# Shaping a minibinder against apolipoprotein D

The target is apolipoprotein D from cichlid fish, a member of the lipocalin family of lipid carriers.

Target sequence: MSAVYLLLLLVPAISAQTFHWGACPTPNVQSNFTLQPYMGKWYEIEKLPDIFERGQCIREENTMMEDGTVQVLYSQVWDPQNHQGKRWYLEGTAKVIDPQEPAKLGVNFMSFLPNTPYWVLSTDYTNYSVVYSCKDVFGIFYFDFAWILARSPSLPPQIVDQAKQMLINEGIDISNMTPTDQSCSV

The site spans strands and loops rich in aromatic residues, including target W21, F52, W88, F141 and F143, with charged R54 and K86 alongside. The binder has 63 residues, forming two helices joined by a loop.

Starting binder: GIKDKVKALVEAVFEQASQQLAMLKEQAMDDDDDGEDLEEFVEDALSVLQENLKKVMEIVDEQ

Co-folded model of the target and the binder:
């Protein structure tokens, strides 16, 4: 097996703050997850830092397709100088990888790359979602991502704190989690 | 040794990230379709990626 295949398995939205030794955590996921009520718009409230999410008003809009896959329309506003920055969009697809584990999706934005894990750890479908993604390299080191999502551009602080505690309880290091500016979403 | 192998794997991860960022302009679109904000975003992200590579290499060197 050539080194090229190993490189293709690496999906980066990497930050030094999310570099960890060892293998990925194996968190529990949302029990009895159903995909249809999860569809629609999710605003990003907080995240572990990643290279691709440097802007404001980050959101995804998920639409069920006829074949049972999900069209994902991801977008953010890039406005580092507060000069009416513009929203850019990225279209991708998501699907359930194993029907017996419906809360574990794979997301793909570039067809030549492997799917990125999108694991719904907890959601009530109508207010919040806690999402985790992780890839390790031979169990030696890993980079991970986590998101606290909401149906509105804001989420009550008590719910954010509960979401963070869920991540901590699953062995995920959230010390570098940072809020996403949603002021331009209203 | 092992440290050198870990560094090579980290470099490979960052090289793939750099390639994905460079291709983002072809996969994404903005509201006005002029591409200037997206190009600025990609340039900023590539600069930060290089800073992160240096920081991760320092962490690996400390082992």
């Amino acid at each position: 097996m050539s080194a090229v295949y190993l490189l293709l398995l690496l999906v980066p939205a990497i930050s030094a703050q999310t570099f960890h030794w060892g293998a990925c955590p194996t968190p529990n996921v949302q029990s009895n997850f159903t995909l249809q009520p999860y569809m629609g718009k999710w605003y990003e409230i907080e995240k572990l830092p990643d290279i691709f999410e440097r802007g404001q008003c980050i959101r995804e809009e998920n639409t069920m397709m006829e074949d049972g896959t999900v069209q994902v329309l991801y977008s953010q506003v890039w406005d580092p100088q507060n000069h009416q920055g513009k929203r850019w969009y990225l279209e991708g697809t998501a699907k359930v990888i194993d029907p017996q584990e419906p809360a574990k999706l794979g997301v793909n934005f570039m067809s030549f790359l492997p799917n990125t894990p999108y694991w719904v750890l907890s959601t009530d479908y109508t207010n919040y979602s806690v999402v985790y993604s992780c890839k390790d390299v031979f169990g030696i080191f890993y980079f991970d991502f986590a998101w606290i999502l909401a149906r509105s551009p804001s989420l009550p602080p008590q719910i954010v704190d509960q979401a963070k505690q869920m991540l901590i309880n699953e062995g995920i290091d959230i010390s570098n989690m940072t809020p996403t500016d949603q002021s331009c979403s209203v | 040794g092992i440290k050198d192998k870990v560094k090579a794997l980290v470099e490979a991860v960052f090289e793939q990230a750099s390639q994905q960022l460079a291709m983002l302009k072809e996969q994404a679109m903005d509201d006005d379709d002029d591409g200037e904000d997206l190009e600025e975003f990609v340039e900023d992200a590539l600069s930060v990626l290089q800073e992160n590579l240096k920081k991760v290499m320092e962490i690996v060197d400390e082992q």

All structures and binding outcomes here come from computation, and none is measured. Each trial makes replacements in the template, the best binder so far, and is compared with it.

## Helix 2 beside target I51

Trial 1. Binder L49, in helix 2, rests against target I14 and I51. Would L49N be worth keeping?

Prediction: Yes, binding improves, and this becomes the template. Asparagine retains I51 but loses I14, and the binder's Q20 and D30 also lose contacts. These changes do not explain the gain.

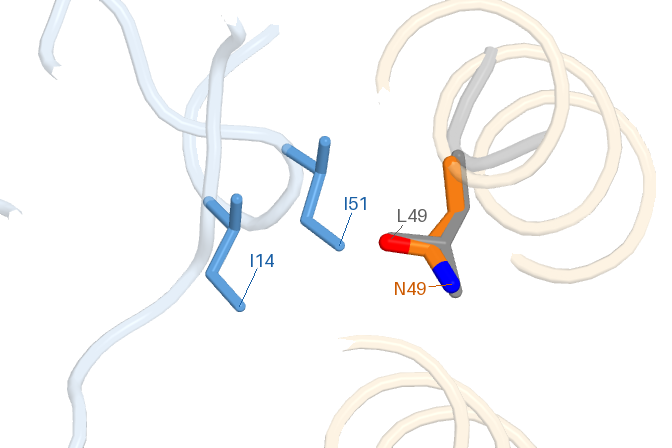
L49N near target I14 and I51, with the old side chain gray, the new one orange and target residues blue. In every panel, a dashed line is a polar contact in that particular model; the discussion ignores those that don't recur across predictions.

## The inward faces of the helices

Trial 2. In helix 1, Q19 grazes target M1 and L21 meets target I51 and F52; in helix 2, N52 touches target S15 and A16. Does the binder attach better after Q19R, L21Y and N52W?

Prediction: No, it attaches less well. Arginine finds no steady partner. Tyrosine hydrogen-bonds to the backbone of target P12 and A13 but leaves F52, while tryptophan adds target Q17 and I51. The new contacts may not repay the disturbed packing.

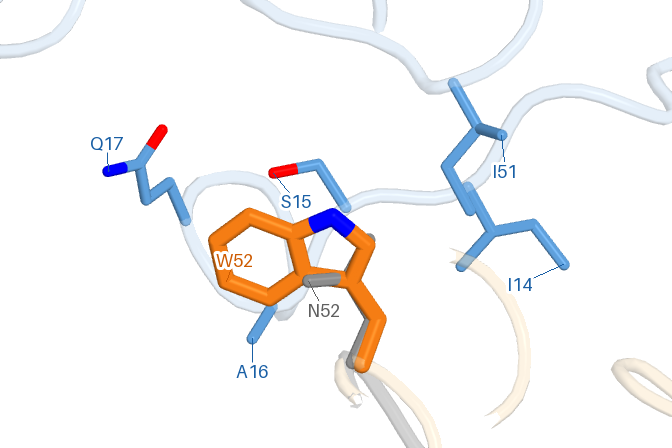
N52W beside target S15, A16, Q17 and I51.

Trial 3. Along helix 1, L9 lies against target V137, F138 and F141, L21 against I51 and F52, and L24 against F52, W88 and L90. Do L9E, L21V and L24S make the binder less effective?

Prediction: Yes, far less effective. The binder shifts. Glutamate forms a salt bridge with target K135 but loses F141, valine keeps only I51, and serine only F52. Removing so much hydrophobic surface probably outweighs the charge pairing.

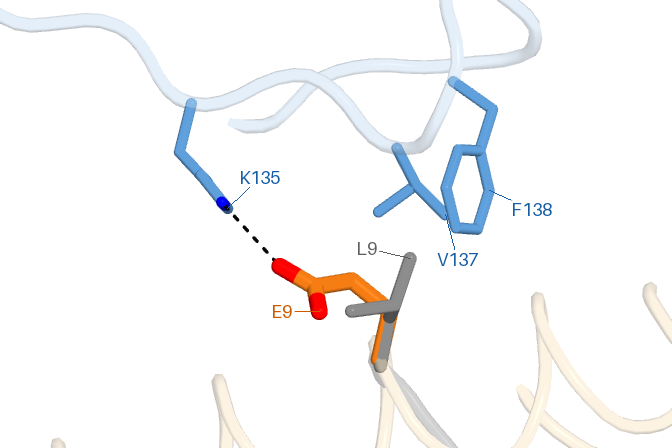
L9E near target K135, V137 and F138, with the old binder laid onto the new pose.

Trial 4. Q16, in helix 1, touches target L9. In helix 2, F41 nestles among target F52, R54, Q76, W78 and W88, and A45 brushes I51 and R54. Are Q16E, F41L and A45S likely to be harmful?

Prediction: Yes, likely harmful. Glutamate has no steady contact, and serine hydrogen-bonds to the target's I51 backbone. Leucine reaches only R54 and W78, suggesting that this pocket needs a broad ring, although F41L is not tested alone.

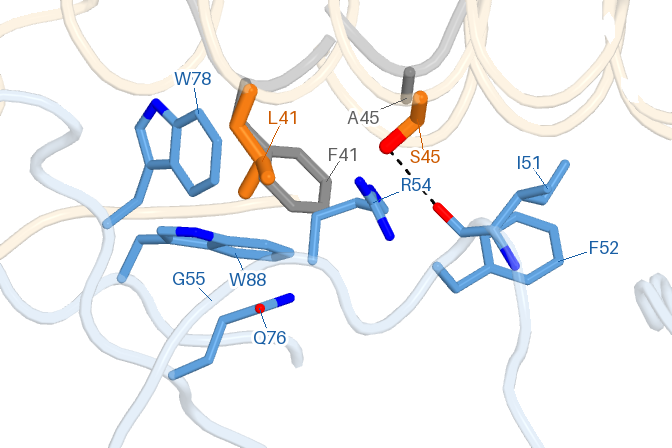
F41L and A45S among target I51, F52, R54, Q76, W78 and W88.

Trial 5. Binder L9 sits on target V137, F138 and F141, and binder L21 on I51 and F52. Do L9F and L21M damage the interface?

Prediction: Yes, binding likely suffers. Both new side chains keep the same partners, so the contacts leave the decline unexplained. Shape may matter as well as hydrophobicity.

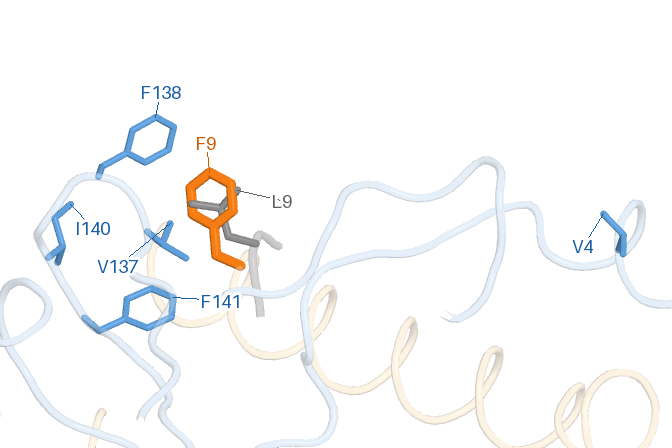
L9F against target V137, F138 and F141.

Trial 6. With binder L9 still on target V137, F138 and F141, would L9Q alone be worth adopting?

Prediction: No, binding declines sharply, and the binder cannot be placed reliably. A polar amide probably suits this oily patch poorly. This single replacement shows that the position matters in its own right.

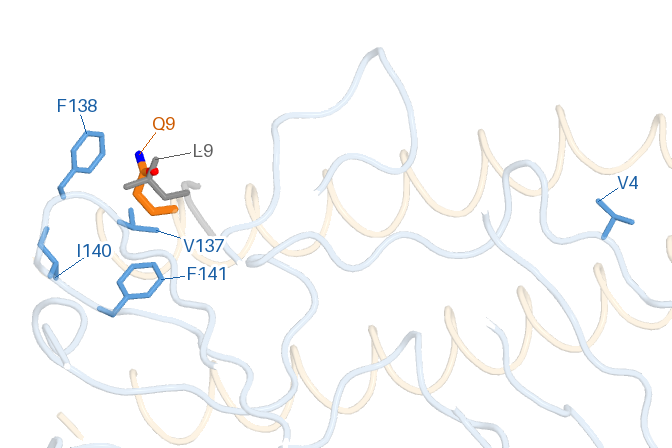
L9Q with target V137, F138 and F141.

## The helices and their connecting loop

Trial 7. A17, in helix 1, lightly touches target I14 and I51. Loop residue M29 leans on target Y89 and shares a backbone hydrogen bond with it. Is attachment better after A17R and M29I?

Prediction: Yes, it is better, and both enter the template. Arginine reaches target F143, while isoleucine keeps only the backbone bond. Binder Q20 gains target F52 and M110, as helix 1 leaves I14. Arginine's long side chain may suit the aromatic ring, but neither replacement can be credited separately.

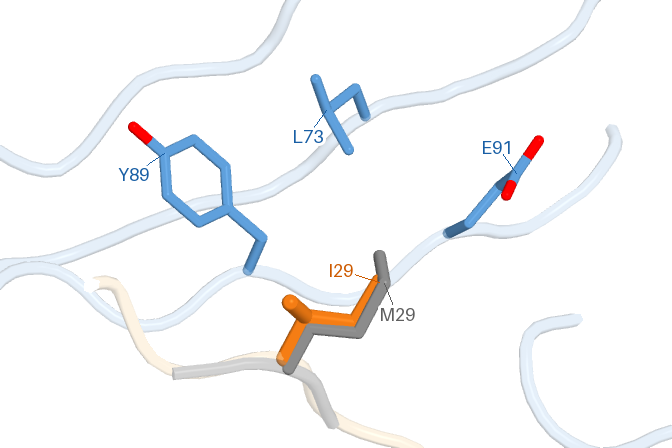
M29I near target L73, Y89 and E91.

Trial 8. K5, in helix 1, has no steady target partner. Does K5L make the binder less effective?

Prediction: No, about equally effective, so the template stays. Leucine also finds no partner, presumably leaving its hydrophobic surface unused.

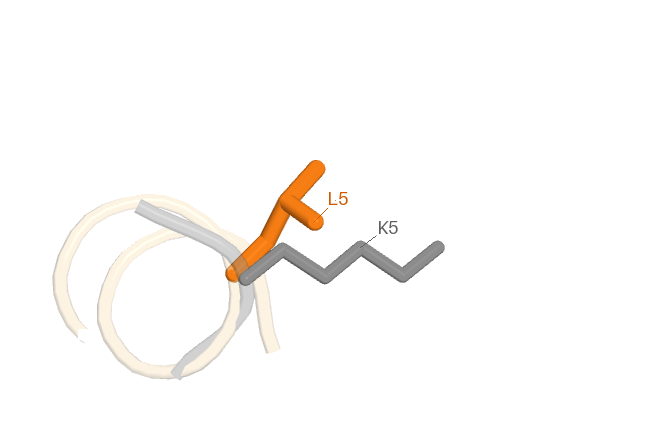
K5L, with no target residue close enough to draw.

Trial 9. Binder R17 lies on target F143. In helix 2, D44 forms a salt bridge with target R54 and touches W78, while N52 skims Q17 and I51. Are R17N, D44W and N52M likely to hurt binding?

Prediction: Yes, likely very harmful. Asparagine and methionine both settle on target I51. Tryptophan touches R54 and W78 but cannot pair charges. Losing the salt bridge and arginine's F143 contact could both contribute.

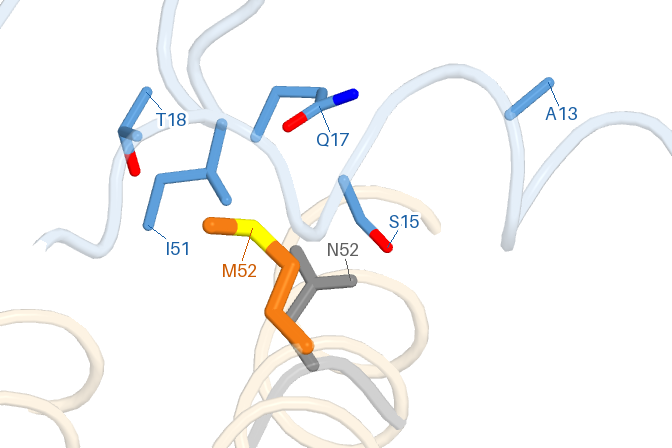
N52M near target S15, Q17 and I51.

Trial 10. Binder L9 covers target V137, F138 and F141, L21 meets F52, and N52 skims Q17 and I51. Do L9F, L21F and N52G damage the interface?

Prediction: Yes, binding likely suffers greatly. The pose moves: binder F9 leaves its patch for target L7, and binder V6 and V10 lose F141. F21 touches I51 and F52, while glycine has no steady contact. Bulkier rings may displace helix 1, and glycine may destabilize helix 2.

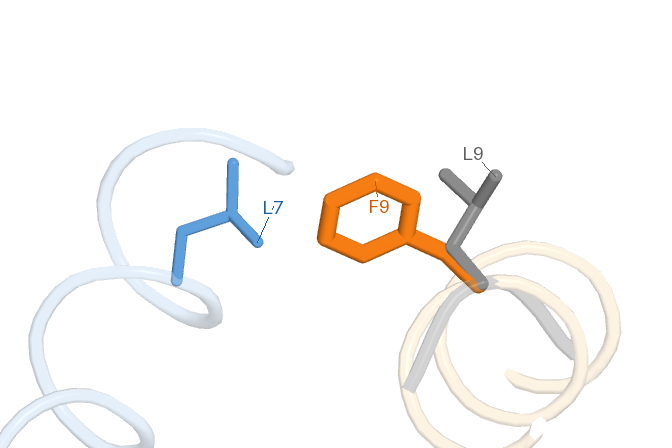
L9F beside target L7, with the old binder superimposed on the new pose.

Trial 11. In helix 2, N52 skims target Q17 and I51, and K55 touches target A13. Would N52E and K55Q be worth keeping?

Prediction: Not especially; binding barely changes, and the template stands. Glutamate meets target S15 and A16, and glutamine meets A16. This edge seems to tolerate an exchange of polar residues.

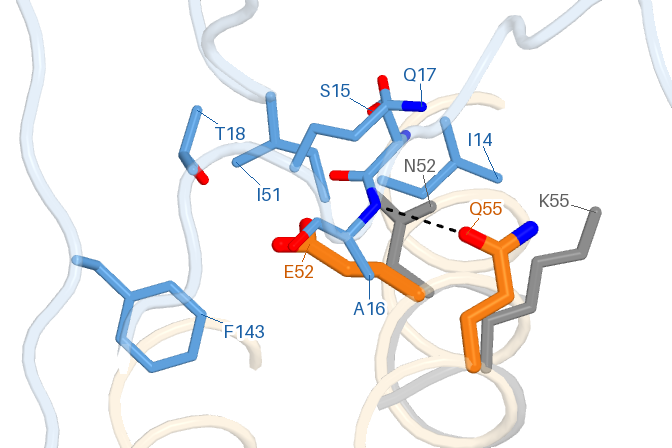
N52E and K55Q near target S15, A16, Q17 and I51.

Trial 12. A8, in helix 1, makes no lasting target contact. Does the binder attach better after A8K?

Prediction: No, about as before, so it is not kept. Lysine likewise has no partner and probably faces solvent.

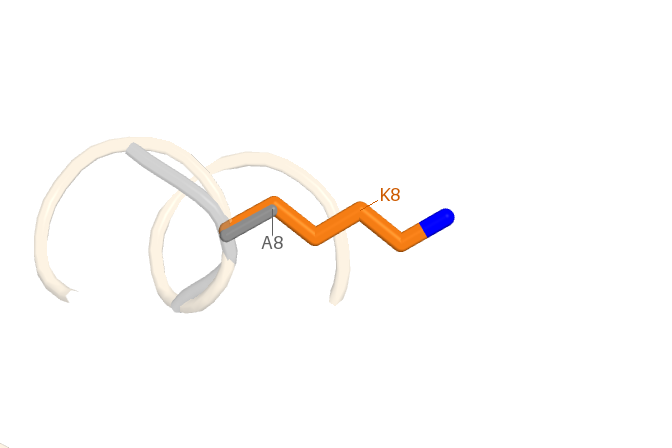
A8K, with no target residue near enough to show.

## Around target F143, F52 and W88

Trial 13. In helix 1, F14 rests on target F143, and Q20 on F52, M110 and L113. Do F14Q and Q20Y make the binder less effective?

Prediction: Yes, much less effective, with no dependable pose. Glutamine may forfeit ring packing, or tyrosine may crowd its neighbors.

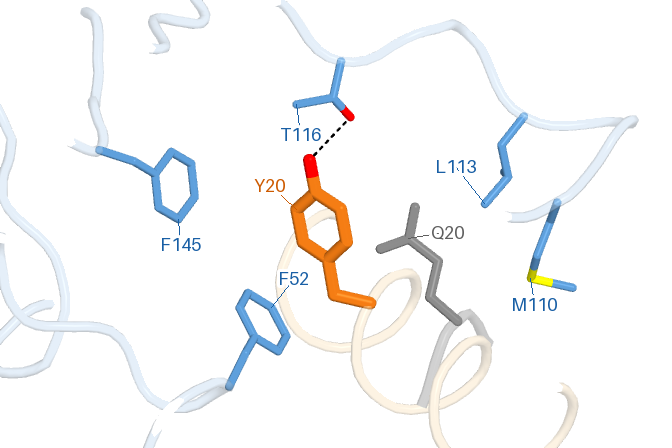
Q20Y among target F52, M110 and L113.

Trial 14. L24, in helix 1, touches target W88 and L90, and L38, in helix 2, also meets W88. Are L24K and L38V likely to be harmful?

Prediction: Yes, likely severely so, and the binder's placement becomes uncertain. Lysine brings charge to a hydrophobic surface, while the shorter valine may fall short of W88.

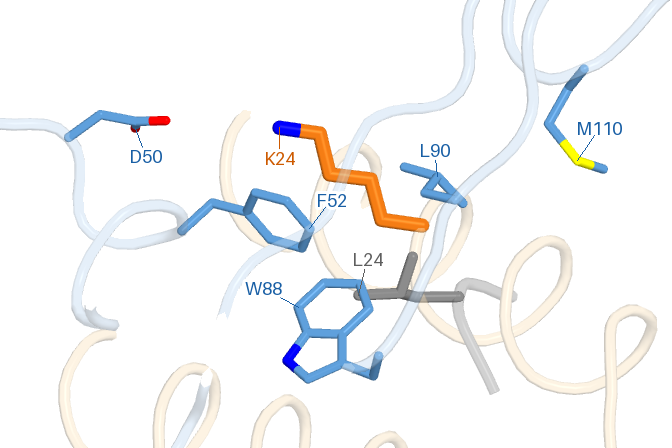
L24K near target F52, W88 and L90.

Trial 15. Binder F14 contacts target F143, L21 contacts F52, and F41 fills the pocket of F52, R54, Q76, W78 and W88. Do F14H, L21I and F41L damage the interface?

Prediction: Yes, binding likely suffers badly, and no reliable arrangement emerges. Histidine is more polar, isoleucine branches differently and leucine is smaller, so any of them could loosen the fit.

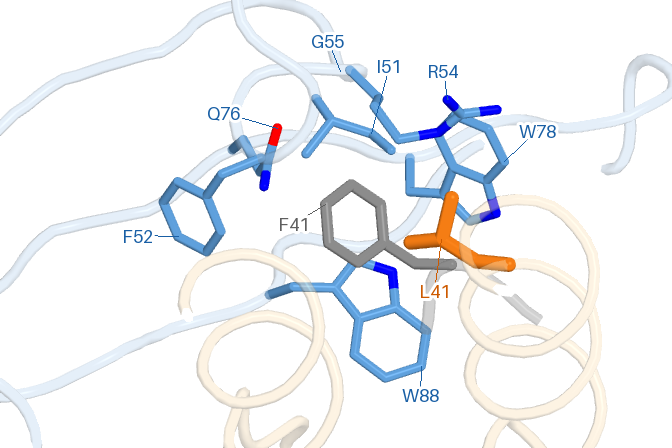
F41L among target F52, R54, Q76, W78 and W88.

## Helix 1 and the loop near target R87

Trial 16. E26, in helix 1, has no steady target partner. Would E26K be worth adopting?

Prediction: Not especially; binding hardly changes, and the template stays. Lysine also lacks a partner, so charge seems unimportant here. Binder Q20 loses target M110 without evident cost.

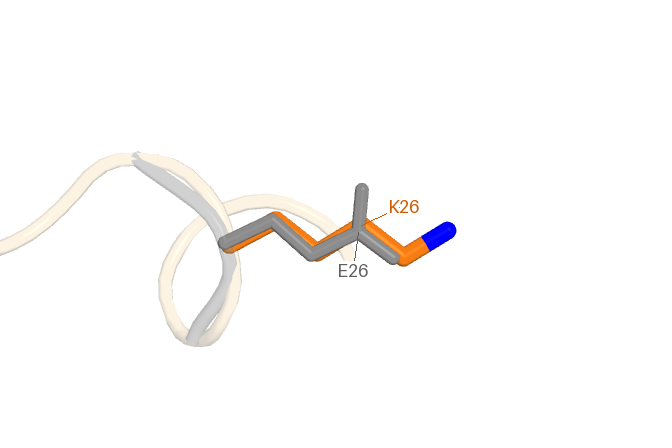
E26K, with no target residue in drawing range.

Trial 17. E11, in helix 1, has no steady contact. In the loop, D30 brushes target K86, R87 and W88, and D31 shares a backbone hydrogen bond with R87. Is attachment better after E11K, D30P and D31E?

Prediction: Yes, it is better, and all three enter the template. Lysine has no partner, and proline only grazes R87 and W88. Glutamate keeps the backbone bond, adds another hydrogen bond to R87's backbone, and lies against K86 and R87. Its longer reach may help, and proline may stiffen the loop, but their effects are not separated.

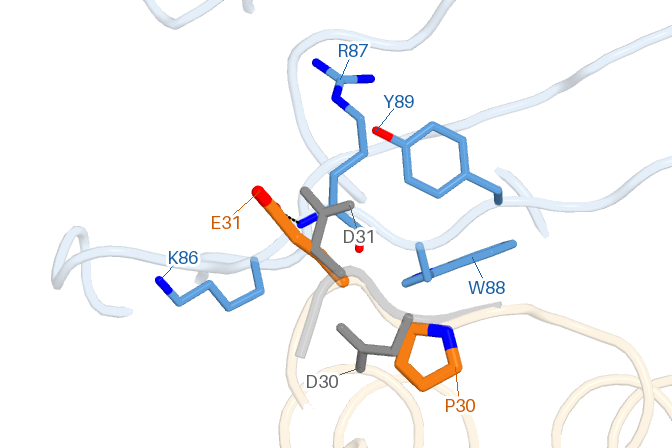
D30P and D31E beside target K86, R87, W88 and Y89.

## What this target wants

The best design carries E11K, A17R, M29I, D30P, D31E and L49N. It has a confidently modelled interface and is predicted to bind far better than the start.

Final binder: GIKDKVKALVKAVFEQRSQQLAMLKEQAIPEDDDGEDLEEFVEDALSVNQENLKKVMEIVDEQ

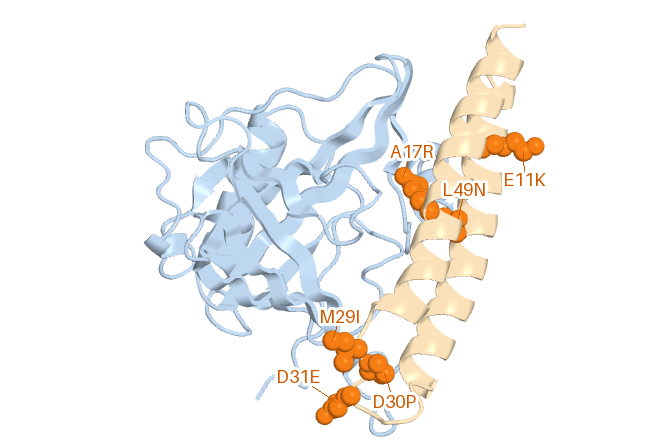
The final complex, with the target pale blue, the binder pale orange and side chains that differ from the start as orange spheres.

The predictions favor closely fitted hydrophobic side chains along the binder's helices. The clearest case is L9 against target V137, F138 and F141. Evidence from combined replacements also supports binder F14 on target F143, L21 on F52, L24 and L38 on W88, and F41 in the pocket between F52, W78 and W88.

Around this core, they favor the binder's long R17 by target F143, acidic D44 opposite target R54, and polar N49 beside target I51. In the loop, binder I29 and E31 make backbone hydrogen bonds to target Y89 and R87. Binder positions 5, 8 and 26 appear tolerant.

Avoid making the hydrophobic anchors polar, charged or smaller, and do not assume that a larger ring fits better. Even replacements that keep or add contacts can accompany weaker predicted binding.